Substitutions in a minibinder against an anti-sigma factor antagonist

The target is an anti-sigma factor antagonist from Bacteria candidate phyla.

Target sequence: MELQTVQTRGVTVVVLTGDLDLSAAEHIKHGLTGLILADCIEKGHSKVVVDLGAVPFIDSSGLAVLVAAMKQARATGGDLRLCALQDEVWSVLEMTGLTNHIVVHGDRQEALSSWE

Starting binder sequence: MFRDILKTLRELIDAPDEEGEFEVYLARRGTFLDQGLSEEEVRQLFARMIHFARVVKGILKDLNNN

The predicted pose of the binder on its target:
Amino acid sequence: MELQTVQTRGVTVVVLTGDLDLSAAEHIKHGLTGLILADCIEKGHSKVVVDLGAVPFIDSSGLAVLVAAMKQARATGGDLRLCALQDEVWSVLEMTGLTNHIVVHGDRQEALSSWE
Amino acid sequence: MFRDILKTLRELIDAPDEEGEFEVYLARRGTFLDQGLSEEEVRQLFARMIHFARVVKGILKDLNNN
Repeated sequence: MELQTVQTRGVTVVVLTGDLDLSAAEHIKHGLTGLILADCIEKGHSKVVVDLGAVPFIDSSGLAVLVAAMKQARATGGDLRLCALQDEVWSVLEMTGLTNHIVVHGDRQEALSSWE
Repeated sequence: MFRDILKTLRELIDAPDEEGEFEVYLARRGTFLDQGLSEEEVRQLFARMIHFARVVKGILKDLNNN
């Protein structure tokens, strides 16, 4: 599991690669927490887009990490949103009802435009 | 099988308690046996699905209380 970041138009884009599961959860949680804190210090808020295009699998540990990071970003006055979900990962989010709580976009550009 | 797992998980998430979870197991075990799993494999699969559902139930409960 790899985490890469790009800053664009006031948004932190986090690109995850690999399975977002129990083995990755602590690493990704630490990375997201640090980014959100840095954004809050530098910008007064944290607007995050997590690109899941290279994530073929997510489990309950991965879902918990994403929700925790979303709550942290919202606490800054920003948000954490998702994009580019593969079909299987989308099905998991839809089935669990988390699509009612986390904003999901089709691709990175749509997600970035959503803050206009 | 993936679709049956998703359906079963939805039902487990909606189950109000352990008795409800057991009722889902009884209702769905035949589906997985018909796909070639042994009785023990079905029990192990359900243990994993119940754990997943309970984590998700905790997440949803937290989100709905804010």

All structures and binding outcomes described here are computed predictions, and none has been measured.

1. Problem: How does the starting design respond to L6I in helix 1 together with F52G in helix 3? Solution: Predicted affinity falls. In the starting design, binder Phe52 rests against target Asp59, Ser60 and Leu63, while binder Leu6 grazes target Ser91, Val92 and Met95. The variant cannot be placed reliably, so its contacts are unknown. Glycine removes the aromatic ring and tends to destabilize helices, a likely cost, although the substitution at position 6 may also contribute.

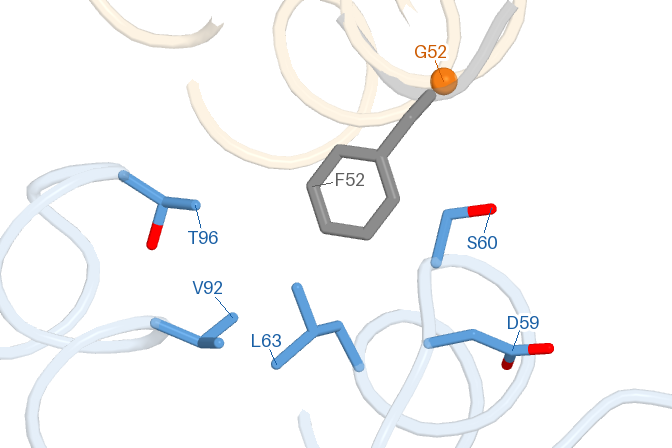
F52G laid onto the earlier design's pose near target Asp59, Ser60 and Leu63, with the old side chain in gray, the new one in orange and target residues in blue. The close-ups each come from a single predicted structure, whose polar contacts are dashed; only those that persist from model to model count as bonds in the text.

2. Problem: What does R10A in helix 1 do? Solution: The variant ranks lower than the starting design, which remains the current lead. Binder Arg10 lies against target Met95 and forms a hydrogen bond to its backbone. Alanine has neither the reach nor a side-chain donor for that bond, which may be why no dependable binding pose emerges.

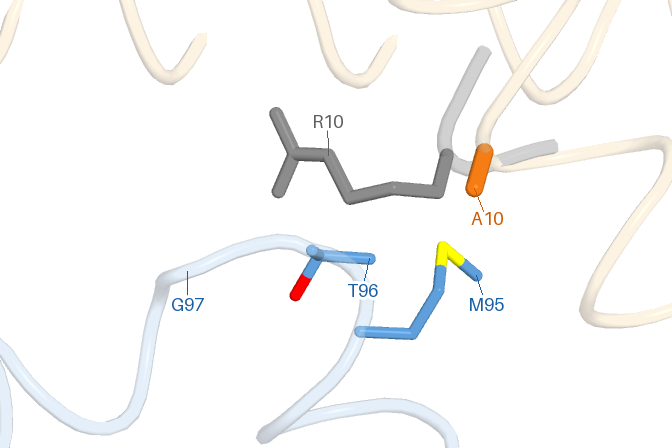
R10A beside target Met95, Thr96 and Gly97.

3. Problem: How does L60Y in helix 3 compare with the current lead? Solution: It ranks lower. Binder Leu60 sits just within reach of target Thr96, Gly97, Leu98 and His101. The tyrosine variant has no trustworthy modelled position, but one inference is that a rigid aromatic ring fits here less well than leucine. Light contact need not mean there is room to spare.

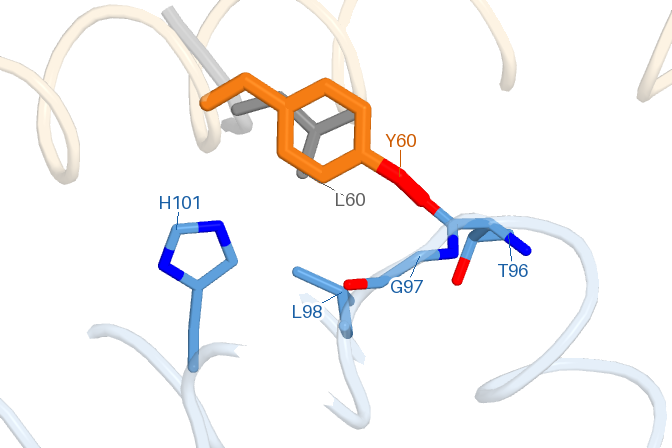
L60Y with target Thr96, Gly97, Leu98 and His101.

4. Problem: What follows from combining L6H in helix 1 with I59T in helix 3? Solution: Predicted affinity falls, and both substitutions are dropped. Binder Ile59 covers a hydrophobic patch of target Leu63, Ala64 and Val67, and binder Leu6 lightly meets target Ser91, Val92 and Met95. Both replacements bring polar groups toward largely nonpolar surfaces. Either mismatch could be responsible, and the new complex is too uncertain to tell them apart.

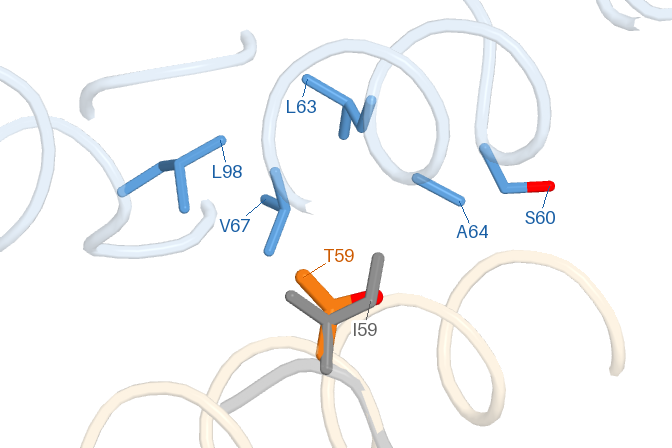
I59T near target Leu63, Ala64 and Val67.

5. Problem: Where does a variant with L9F in helix 1 and L60F in helix 3 rank? Solution: It comes out lower than the current lead. Binder Leu9 leans on target Met95, and binder Leu60 brushes the area around target Leu98. With the phenylalanines in place, no clear binding arrangement is predicted. This agrees with L60Y in suggesting that position 60 accommodates rings poorly, though L9F could share the blame.

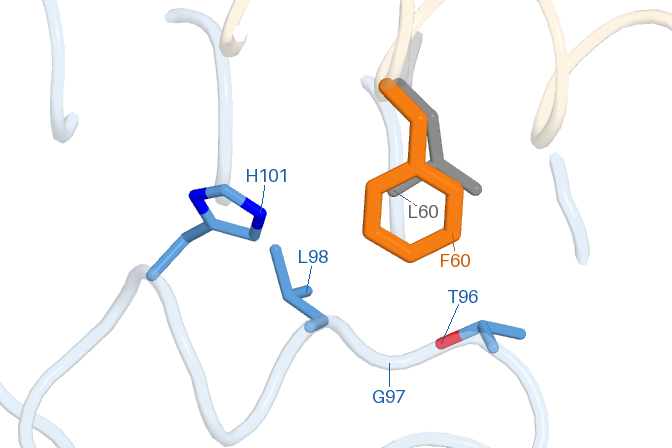
L60F alongside target Thr96, Gly97, Leu98 and His101.

6. Problem: What happens with L63Y and N64H at the end of helix 3? Solution: The pair ranks lower. Binder Leu63 nestles against target Val67, Lys71 and His101, and binder Asn64 hydrogen-bonds to that same histidine. Larger rings might crowd this region or upset the bond's geometry, but the variant's contacts cannot be read with confidence.

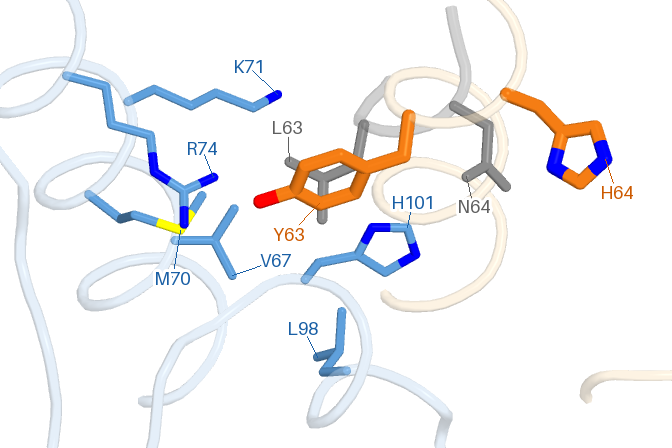
L63Y and N64H near target Val67, Met70, Lys71 and His101.

7. Problem: What is the effect of F52V alone in helix 3? Solution: Predicted affinity falls, so the starting design is still the current lead. Valine is hydrophobic, but probably too short to span target Asp59, Ser60 and Leu63 as binder Phe52 does, and the variant finds no convincing pose. Because this substitution comes alone, it shows that position 52 matters in its own right.

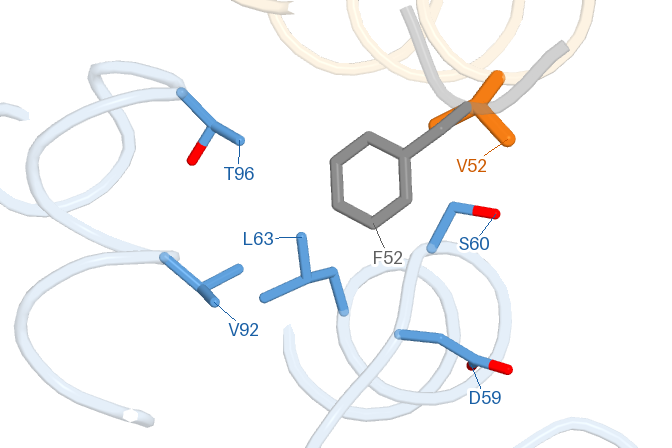
F52V among target Asp59, Ser60, Leu63, Val92 and Thr96.

8. Problem: How does the design fare with L9Q in helix 1 and K57A in helix 3? Solution: It ranks higher and becomes the current lead. Binder Gln9 lies against target Met95 as leucine did, while position 57 has no persistent target contact before or after. Elsewhere, binder Phe2 gains packing with target Ser91, binder Phe52 gains it with target Val92 and Met95, and binder Ile59 loses it with target Leu63. Glutamine's methylene groups may preserve the contact while its amide faces water, and alanine favors helices. The interface seems to settle differently, but neither substitution can be credited alone.

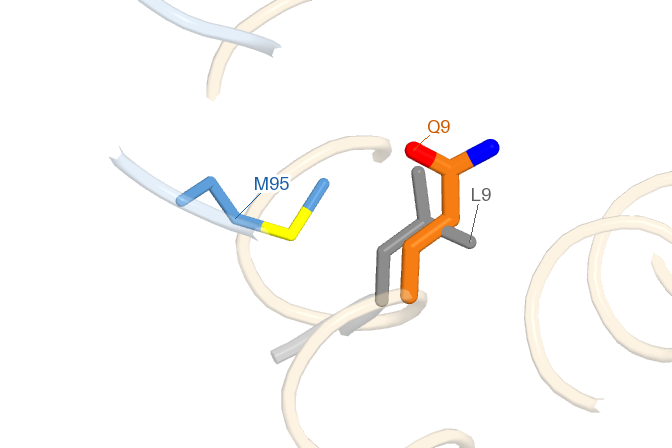
L9Q next to target Met95.

9. Problem: What does R10M in helix 1 do to the current lead? Solution: Predicted affinity falls sharply. Binder Arg10 still packs against target Met95 and bonds to its backbone in the lead, whereas the variant's placement is unresolved. Methionine offers a long, flexible side chain but no hydrogen-bond donor. Taken with R10A, this suggests that arginine's charged, hydrogen-bonding tip matters and that length alone cannot replace it.

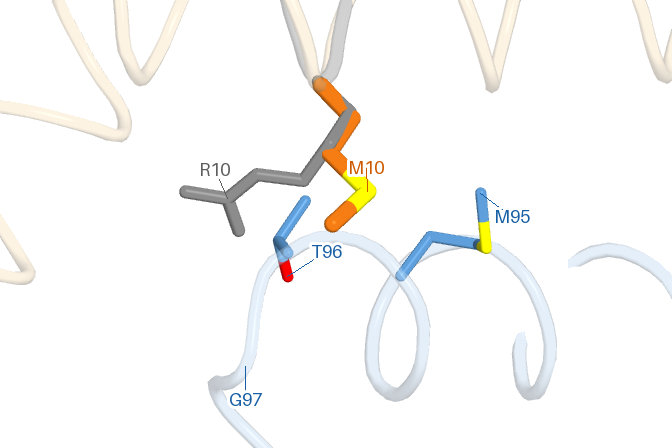
R10M with target Met95, Thr96 and Gly97.

10. Problem: How does H51S in helix 3 affect the ranking? Solution: The variant ranks lower. Binder His51 only skims target Ser60, and serine keeps no regular contact at all. Binder Leu6 and Phe52 also lose their packing against target Val92, so this rim position may help to seat the residues at the center of the interface.

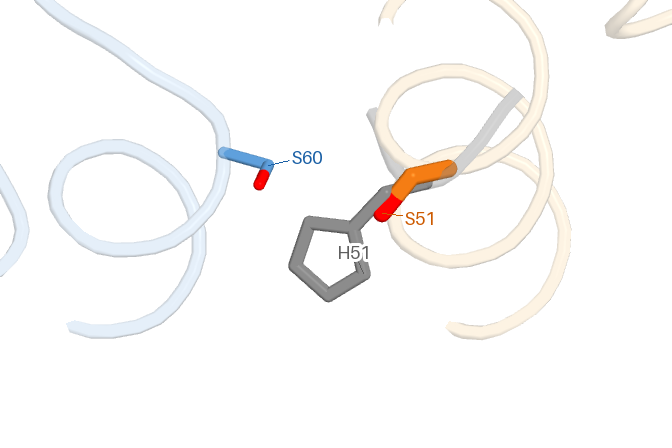
H51S beside target Ser60.

11. Problem: What comes of Q35H in helix 2 together with H51K in helix 3? Solution: Predicted affinity falls, leaving the current lead unchanged. Binder position 35 does not engage the target with either side chain. Binder Lys51 gives up histidine's faint touch on target Ser60, and binder Phe52 again loses its contact with target Val92. The resemblance to H51S points toward position 51, although an effect of Q35H cannot be excluded.

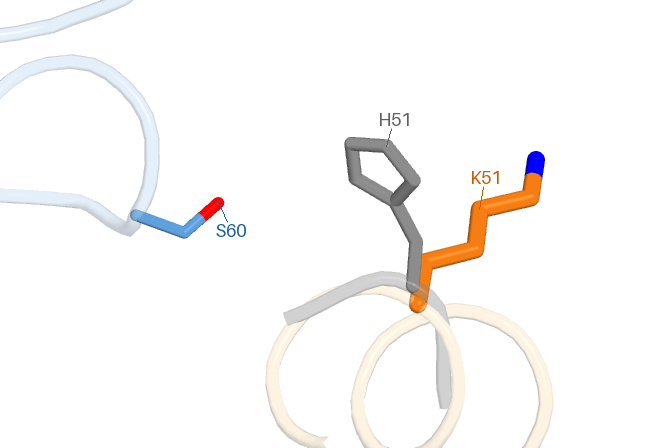
H51K beside target Ser60.

12. Problem: Where does L26E in helix 2 leave the design? Solution: Predicted affinity rises, and the substitution is carried forward. Neither leucine nor glutamate at binder position 26 makes lasting contact with the target, so the contacts do not explain the gain. A negative charge here might influence the binder's own fold or its longer-range electrostatics, but that is conjecture.

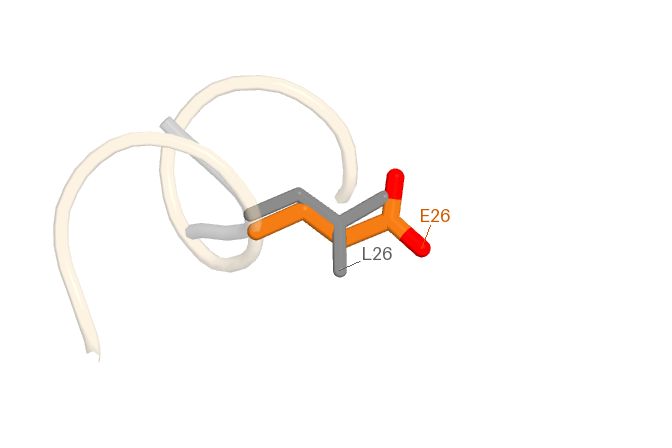
L26E, with no target residue near enough to be drawn.

13. Problem: How do E23R in helix 2 and K61Y in helix 3 perform together? Solution: The variant ranks higher and takes over as the current lead. One substitution reverses a negative charge, and the other trades a positive charge for an aromatic ring. Neither binder position touches the target consistently, before or after. The contacts offer no explanation, and the share of each substitution is unknown.

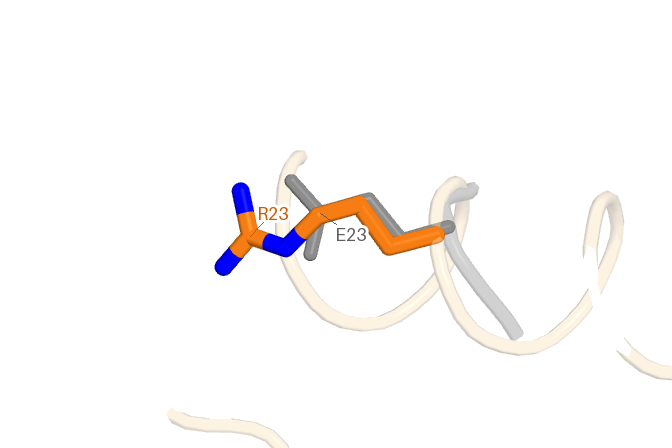
E23R, with no target residue within drawing distance.

14. Problem: What results from L6I in helix 1 paired with F52Y in helix 3? Solution: This variant ranks far lower. In the current lead, binder Leu6 packs against target Ser91, Val92 and Met95, and binder Phe52 against target Asp59, Ser60, Leu63, Met95 and Thr96. No credible complex is obtained after the change. Tyrosine's hydroxyl may be hard to accommodate in a site that seems to suit phenylalanine, and isoleucine's branch near the backbone may disturb helix 1 packing. L6I appears here and with F52G but not alone, so its cost cannot be separated.

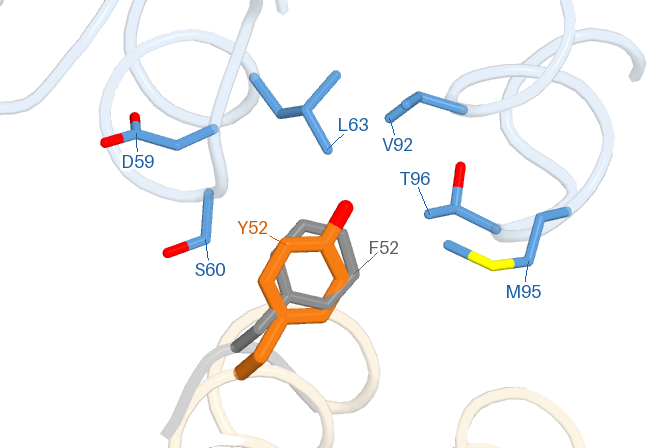
F52Y among target Asp59, Ser60, Leu63, Val92, Met95 and Thr96.

15. Problem: What do V55L and L63V, both in helix 3, do? Solution: Predicted affinity falls steeply, and neither is kept. In the current lead, binder Val55 meets target Ser60, and binder Leu63 rests on target Val67 and His101. The variant keeps the same amino acid composition, yet its docking becomes uncertain. Leucine may be too bulky at position 55, valine may be too short at position 63, or both may apply.

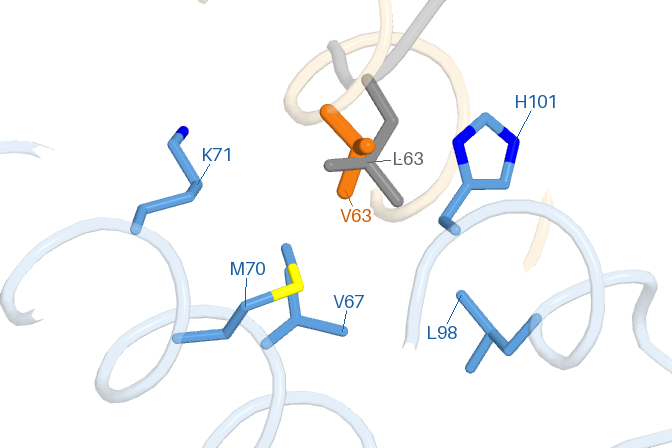
L63V near target Val67, Met70, Lys71 and His101.

16. Problem: How does Q44E in helix 3 compare with the current lead? Solution: It ranks higher and is kept. Glutamate adds a negative charge at binder position 44 with little change in shape. Neither side chain holds a stable contact with the target, so any benefit is presumably indirect and the contacts leave it unexplained.

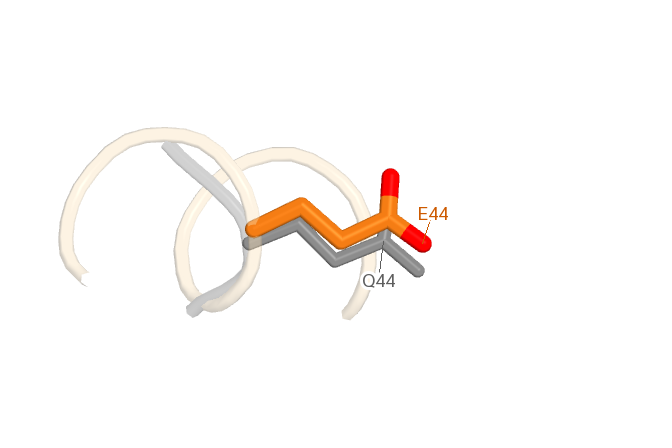
Q44E, with no target residue close enough to appear.

The best design overall carries L9Q, E23R, L26E, Q44E, K57A and K61Y. It ranks far higher than the starting design, and its interface is predicted with confidence.

Final binder sequence: MFRDILKTQRELIDAPDEEGEFRVYEARRGTFLDQGLSEEEVRELFARMIHFARVVAGILYDLNNN

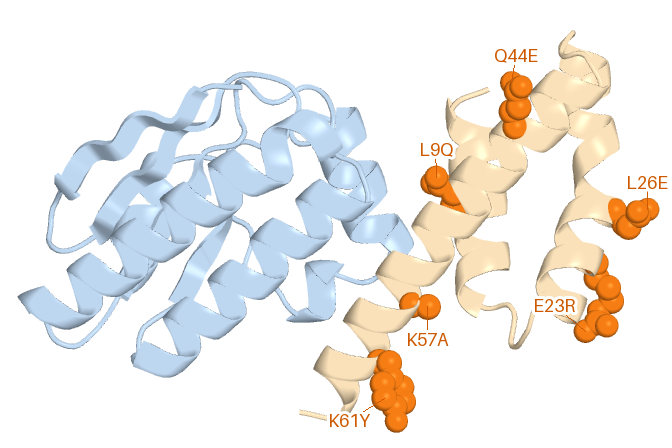
The whole final complex, with the target in pale blue, the binder in pale orange and the side chains that differ from the start as orange spheres.

For this target, the predictions favor a binder that lays helices 1 and 3 across a largely hydrophobic, helical surface. On helix 3, binder Phe52 reaches target Asp59, Ser60, Leu63, Val92, Met95 and Thr96, and phenylalanine is preferred among the side chains tried. Aliphatic residues continue the interface: binder Val55 on target Ser60, binder Val56 on target Thr96, binder Ile59 on target Leu63, Ala64 and Val67, binder Leu60 on target Leu98, and binder Leu63 on target Val67, Lys71 and His101. Binder Asn64 adds a hydrogen bond to target His101.

On helix 1, the predictions favor arginine at position 10, bonded to the backbone of target Met95. Binder Leu6 and Gln9 gather around that same methionine, with Leu6 also covering target Ser91 and Val92. At either end, binder Phe2 meets target Glu88 and Ser91, and binder Ile13 meets target Thr96.

Single substitutions argue against removing binder Arg10, shrinking Phe52, putting tyrosine at position 60 or replacing His51 with serine. Paired substitutions suggest, less firmly, avoiding changes in size, branching or polarity at binder positions 6, 55, 59, 63 and 64. Apart from L9Q, every retained substitution lies at a position without steady target contact, so the predictions favor keeping the central side chains and exploring charge and polarity elsewhere on the binder.